User: The target is a cupin 2 conserved barrel domain-containing protein from Mucorales, and the sequence may be one domain of it. The binder is an antibody Fv.
Target: MISSTSSVSSSVSKATSTADQYTPIPHFPACLGGEWKNIIKTPYLKTTMKFRAGTSLPPHHFPTMSRITVLSGSMQIDDLQTSQAYILSQSEDCVIPALLVHEIQFLENVEFEFELNSKDMIIYWDFEER
Starting design, heavy and light variable domains: VH: EVQLVESGGGLVQPKGSLKLSCAASGFTFSAYYMNWVRQAPGKGLEWVARIKVKSNNYVTYYADSVKDRFTISRDDSQSMLYLQMNNLKTEDTAMYYCVRPHFDYWGQGTSVTVSS VL: DIQMTQSPASLSASVGETVTITCRASGNIDGELAWFQQKQGKSPQLLVYNAQYLADGVPSRFSGSGSGTQYSLKINSLQPEDFGSYYCQHEYRLPFTFGGGTKLEIK
How does this design sit on the target?

Expert: Both chains touch it, with residues numbered sequentially along each chain. In the heavy chain, Ala31, Tyr32 and Tyr33 of the first CDR loop lie against target Pro63, Leu99, Ile122, His61 and Tyr124. Asn56 in the second loop hydrogen-bonds to target Asp126, and His102 in the third lies on target His27 and Ile122. The light chain covers the target's Thr23 to Pro29 loop with Tyr49, Asn50 and Tyr53, while its Asp56 pairs with target Lys41. One awkward spot is heavy-chain Asp104, which sits near target Asp120, acid facing acid. Structures and outcomes here are all computed, so real experiments could show different binding.

User: Take heavy-chain His102, in the third CDR loop. What does H102R do?

Expert: Predicted binding is much weaker, so the working design stays as it is. His102 packs against target His27 and Ile122, and its side chain hydrogen-bonds to the backbone of Ile123. The model gives no trustworthy placement for Arg102. A likely reason is that a larger, fully charged side chain is a poor match for a spot beside greasy Ile122.

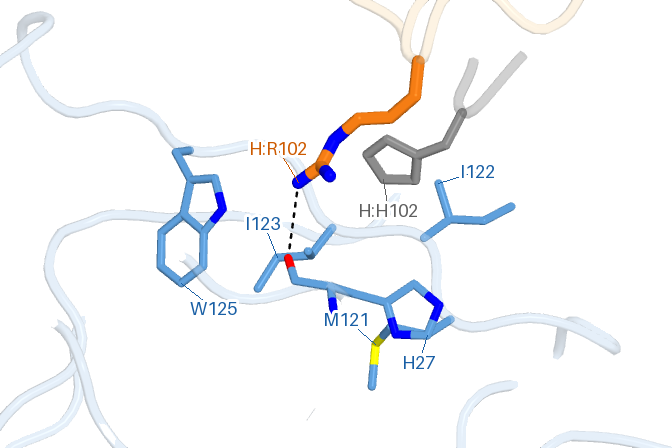
Heavy-chain H102R, with the old side chain in gray, the new one in orange and target His27, Met121, Ile122, Ile123 and Trp125 in blue. In every panel, a dashed line is a polar contact in that particular model; the description keeps to bonds found in a majority of the models.

User: What about a double mutant in the heavy chain, A31L in the first loop with R100N in the third?

Expert: The modelled interface deteriorates badly, and neither mutation is kept. Ala31 packs on target Pro63 and Leu99; Leu31 keeps only Pro63, though its backbone now bonds to Tyr124. Arg100 has just a loose contact with Ile122, and Asn100 has no steady one. The whole pose shifts, costing Tyr33 its contacts with His61 and Tyr124. The bulkier Leu31 may drive this, but the pair can't be separated.

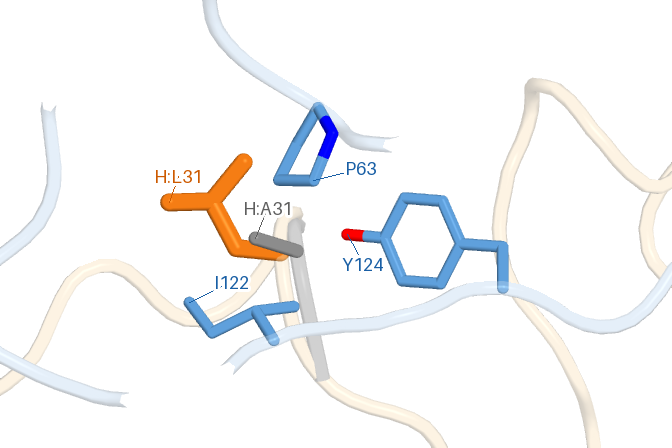
Heavy-chain A31L, with the old binder laid onto the new pose and target Pro63, Ile122 and Tyr124 shown.

User: Heavy-chain Asn56, in the second loop, bonds to target Asp126. How does N56R fare?

Expert: N56R is predicted to strengthen binding, and it joins the working design. Arg56 replaces the hydrogen bond with a salt bridge to Asp126 and also packs on target His61. A positive charge probably suits this acidic spot better than a neutral amide.

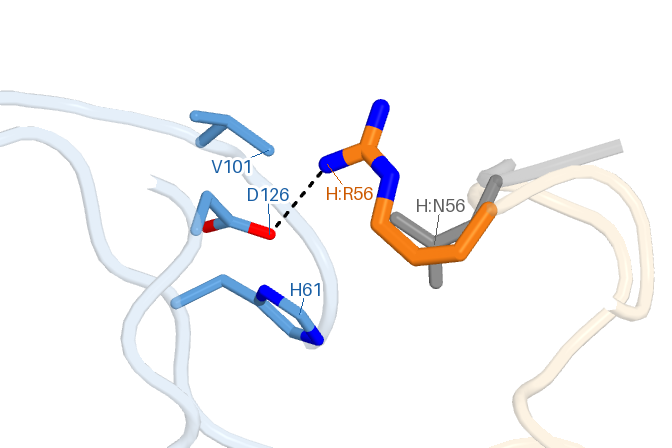
Heavy-chain N56R beside target His61, Val101 and Asp126.

User: With Arg56 in place, what happens if the heavy chain takes A31T and R50K together?

Expert: This mutant is expected to reduce affinity, so the working design is unchanged. On paper it gains contacts: Thr31 still packs on target Pro63 and Leu99 and adds a side-chain bond to the backbone of Pro63, while Lys50 forms a salt bridge with Glu129 where Arg50 has no steady contact. The contacts don't explain the loss, and the two mutations can't be told apart.

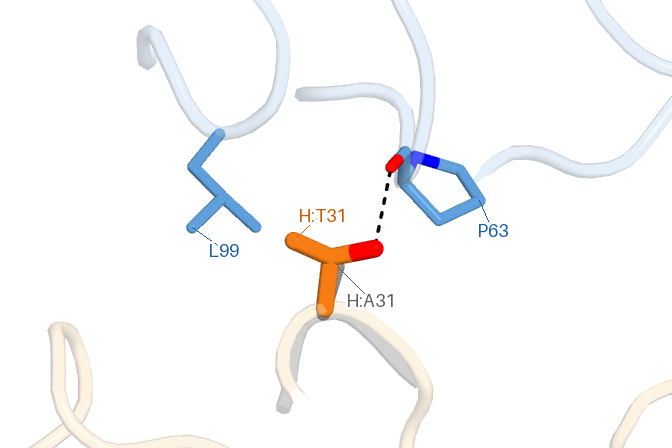
Heavy-chain A31T against target Pro63 and Leu99.

User: Heavy-chain Pro101, in the third loop, packs on target Tyr124. What does P101G do?

Expert: P101G is predicted to be very harmful, and Pro101 stays. Gly101 touches Tyr124 only loosely, probably because glycine has no side chain to pack with. Contacts elsewhere rearrange too: light-chain Asp56 loses its salt bridge with target Lys41, while light-chain Tyr49 picks up a bond to Asp120. Relief of the acid-on-acid contacts at Asp120 doesn't rescue the mutant.

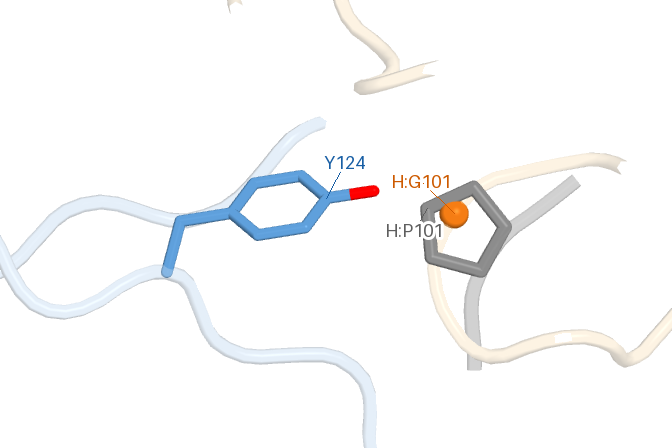
Heavy-chain P101G beside target Tyr124.

User: And Y32T, in the first heavy-chain loop?

Expert: Predicted binding is far weaker, and the mutation is dropped. Tyr32 packs on target Pro63 and Ile122, whereas Thr32 has no placement the model trusts. Threonine is probably too small to replace the broad aromatic ring on these two hydrophobic residues.

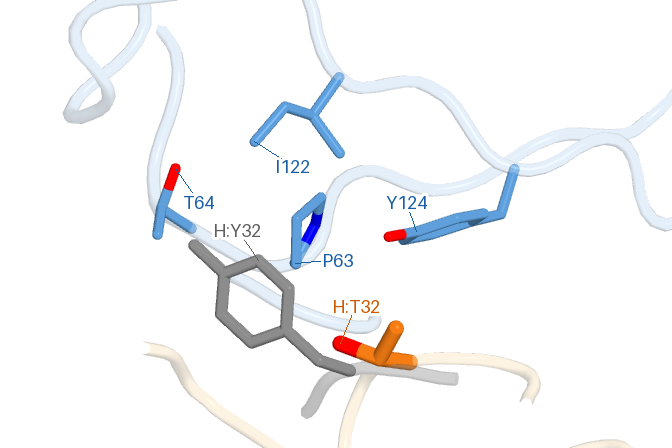
Heavy-chain Y32T near target Pro63, Thr64, Ile122 and Tyr124.

User: Light-chain Tyr49 is a framework residue, yet it touches the target. What about Y49L?

Expert: The modelled interface deteriorates sharply, so Tyr49 remains. It packs on target Pro26 and hydrogen-bonds to Lys41. Leu49 isn't placed with any confidence; it is greasy enough for a proline but cannot offer Lys41 a side-chain hydrogen bond, which may be what costs it.

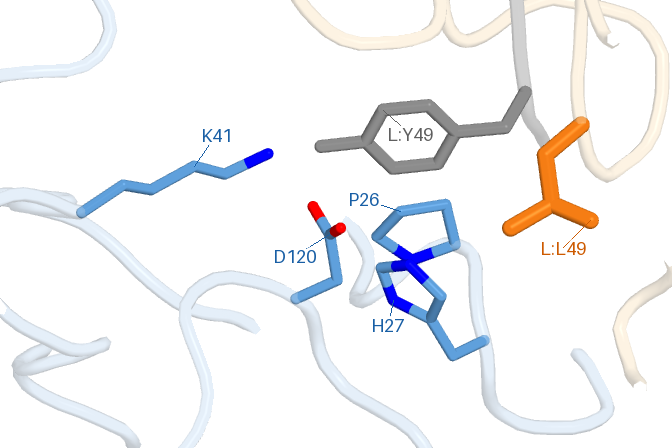
Light-chain Y49L near target Pro26, His27, Lys41 and Asp120.

User: Now one mutation in each chain: heavy-chain A31S with light-chain Y53F, the latter in the second light-chain loop.

Expert: This pair is predicted to weaken binding, and the working design holds. Tyr53 bonds to target Thr23, Trp36 and the backbone of Pro24, and packs on Pro26 and Trp36. Phe53 packs on Thr23 and Pro26 but, lacking the hydroxyl, makes none of those bonds. Ser31 keeps the packing on Pro63 and Leu99 and gains a bond to the backbone of Pro63. Losing the tyrosine's bonds is a plausible cause, though the pair doesn't prove it.

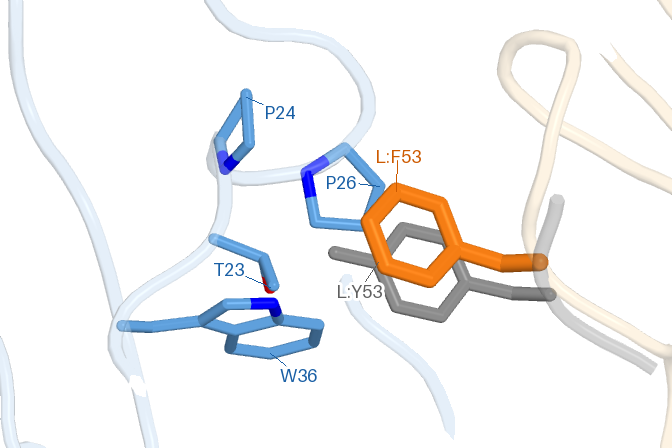
Light-chain Y53F among target Thr23, Pro24, Pro26 and Trp36.

User: Then test that light-chain position alone, with Y53H.

Expert: Y53H on its own is expected to reduce affinity, and it isn't kept. His53 has only loose contact with Thr23, Pro24, Pro26 and Trp36, so both the hydrogen bonds and the firm packing go. A new bond from light-chain Asp30 to the backbone of target Ala30 doesn't make up for it. The smaller ring probably fills this site less well than tyrosine.

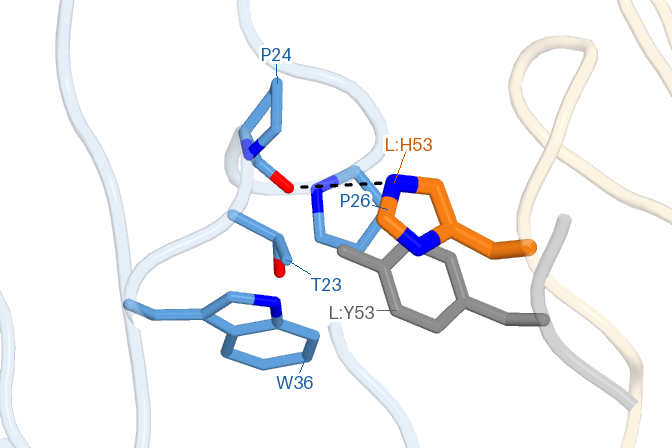
Light-chain Y53H among target Thr23, Pro24, Pro26 and Trp36.

User: Back to the first heavy-chain loop: what does Y33R do?

Expert: It is predicted to be severely harmful, so Tyr33 stays. Tyr33 packs on target His61 and Tyr124, and its backbone bonds to Tyr124. Arg33 gets no reliable placement. Swapping an aromatic ring for a flexible charged chain probably forfeits the packing on those two aromatic residues.

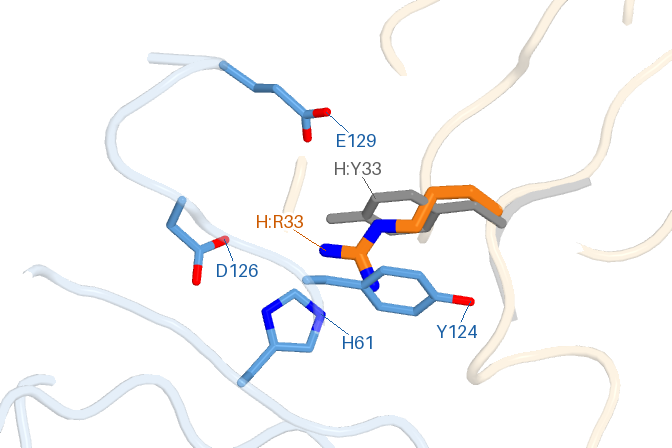
Heavy-chain Y33R, laid onto the earlier design's pose, with target His61, Tyr124, Asp126 and Glu129.

User: Suppose heavy-chain D104H, at the spot facing target Asp120, comes with light-chain N50L.

Expert: Predicted binding is much weaker, and both are discarded. Asp104 sits close to like-charged Asp120, while Asn50 packs on target Pro26 and bonds to both the side chain and backbone of His27. Neither new residue is confidently placed. Leu50 cannot make Asn50's side-chain bonds, which may matter, but the blame can't be divided.

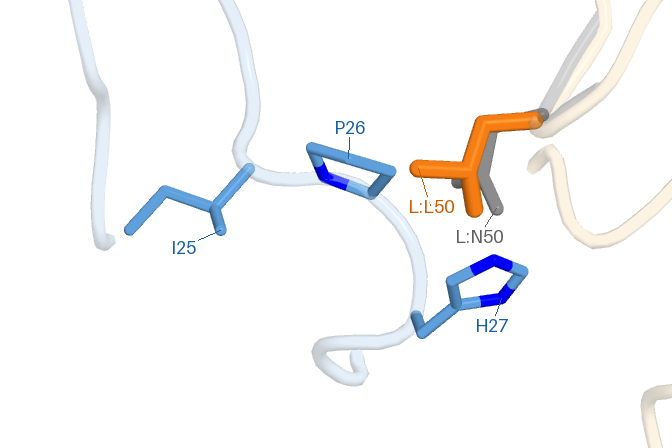
Light-chain N50L, laid onto the earlier design's pose, with target Ile25, Pro26 and His27.

User: What if heavy-chain position 104 changes alone, as D104Y?

Expert: The modelled interface improves, and D104Y is carried forward. Tyr104 hydrogen-bonds to target His27 and packs on Asp120, where the aspartate only set acid against acid. Neighbouring Tyr105 now bonds to Asp120 and light-chain Asp30 to the backbone of Ala30, though light-chain Asn50 loses its bond to the backbone of His27. Removing the like charge while adding a ring that can also hydrogen-bond is the likely benefit.

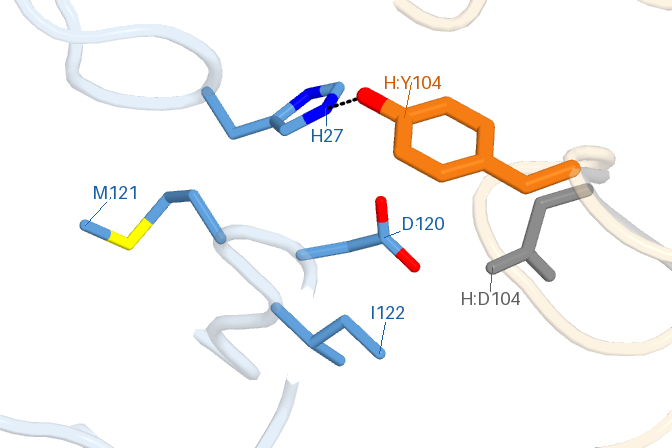
Heavy-chain D104Y near target His27, Asp120, Met121 and Ile122.

User: Next, heavy-chain S55I in the second loop together with light-chain F96Y in the third. Neither original residue has a steady contact.

Expert: This double mutant is predicted to strengthen binding, and both mutations enter the working design. Ile55 packs on target His61 and Leu99, Tyr96 hydrogen-bonds to Glu128, and Arg56 adds a bond to His61. Greasy contact at one site and a polar one at the other could each help, but the test doesn't show which matters more.

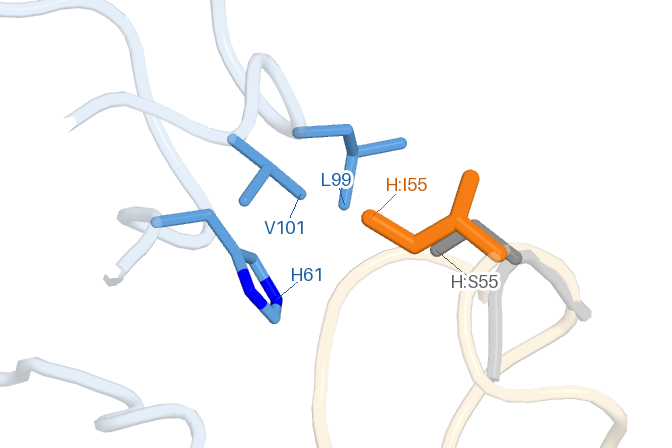
Heavy-chain S55I near target His61, Leu99 and Val101.

User: How about heavy-chain Y33A with R100K?

Expert: Predicted binding drops steeply, and neither is adopted. Tyr33 still packs on His61 and Tyr124 in the working design, while Arg100 only grazes Asp120 and Ile122. Neither replacement is placed reliably. Alanine lacks the aromatic ring, the likelier loss, although the lysine came along with it.

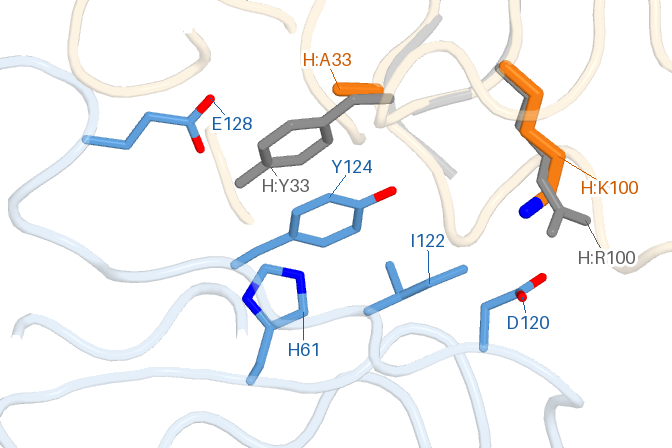
Heavy-chain Y33A and R100K, laid onto the earlier design's pose, with target His61, Asp120, Ile122, Tyr124 and Glu128.

User: And heavy-chain A31Y with I55N?

Expert: The pair is expected to reduce affinity, so Ala31 and Ile55 stay. Tyr31 packs on Pro63, Ala98 and Leu99, more than alanine reaches. Asn55 trades packing on His61 and Leu99 for a bond to the backbone of Leu99. Meanwhile heavy-chain Arg50 loses a salt bridge with Glu128, and Arg56 its bond to His61. Those lost polar contacts may outweigh the gains, but the two mutations remain entangled.

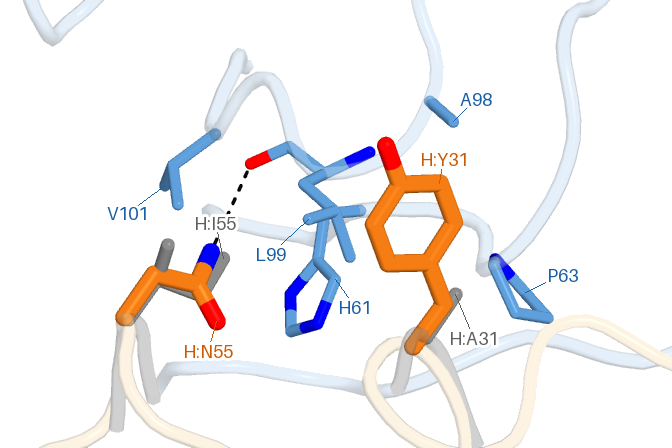
Heavy-chain A31Y and I55N near target His61, Pro63, Ala98, Leu99 and Val101.

User: Heavy-chain Tyr105 bonds to target Asp120. Does Y105I matter?

Expert: It is predicted to be harmless, with binding about the same, and the working design keeps Tyr105. Ile105 has no steady contact with the target, so the lost hydrogen bond probably contributes little.

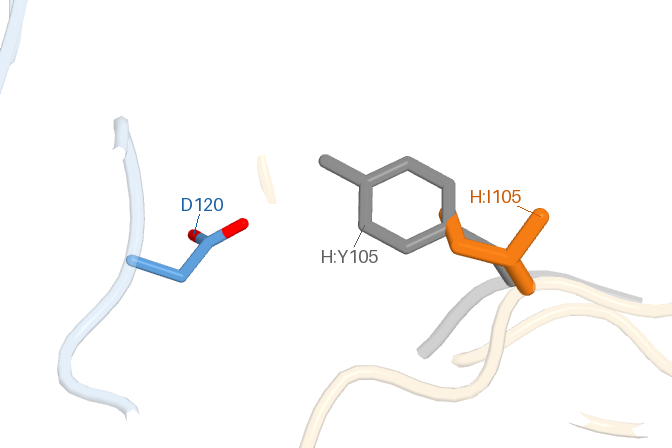
Heavy-chain Y105I near target Asp120.

User: Which design comes out best overall?

Expert: The working design carrying heavy-chain N56R, D104Y and S55I with light-chain F96Y. Its predicted binding is far stronger than the starting design's, and its modelled interface is confident.
Final design, heavy and light variable domains: VH: EVQLVESGGGLVQPKGSLKLSCAASGFTFSAYYMNWVRQAPGKGLEWVARIKVKIRNYVTYYADSVKDRFTISRDDSQSMLYLQMNNLKTEDTAMYYCVRPHFYYWGQGTSVTVSS VL: DIQMTQSPASLSASVGETVTITCRASGNIDGELAWFQQKQGKSPQLLVYNAQYLADGVPSRFSGSGSGTQYSLKINSLQPEDFGSYYCQHEYRLPYTFGGGTKLEIK

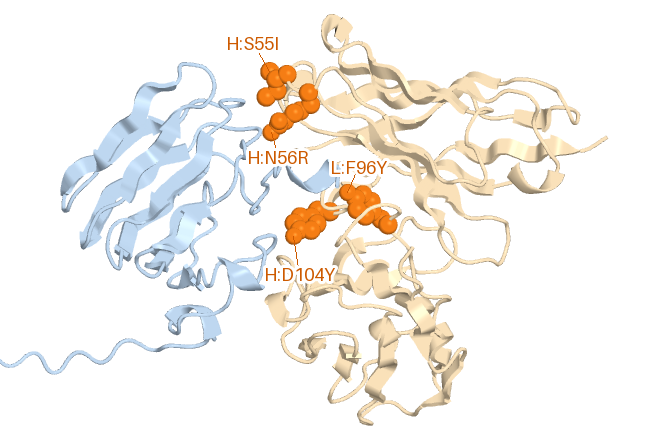
The whole final complex, target in pale blue and binder in pale orange, with the side chains that differ from the start as orange spheres.

User: So what does this target want from a binder?

Expert: The predictions favor aromatic rings at heavy-chain 32 and 33, over target Pro63, Ile122, His61 and Tyr124, with Pro101 and His102 kept beside them. They favor arginine at heavy-chain 56, facing Asp126, and tyrosine rather than an acid at 104, near Asp120. On the light chain they favor tyrosine at 49 and 53, which combines packing with hydrogen bonds around Pro26, Lys41 and Trp36.

Other lessons are less certain. Isoleucine at heavy-chain 55 and tyrosine at light-chain 96 look useful, but they arrived together. Alanine at heavy-chain 31 seems best left alone: leucine, threonine, serine and tyrosine all came out worse, yet each had a partner mutation. Light-chain Asn50 was likewise replaced only in a pair. Heavy-chain 105 appears tolerant. What to avoid is shrinking or charging the aromatic positions, loosening Pro101, or placing an acid against Asp120 without a compensating contact, such as the one light-chain Asp56 has with Lys41.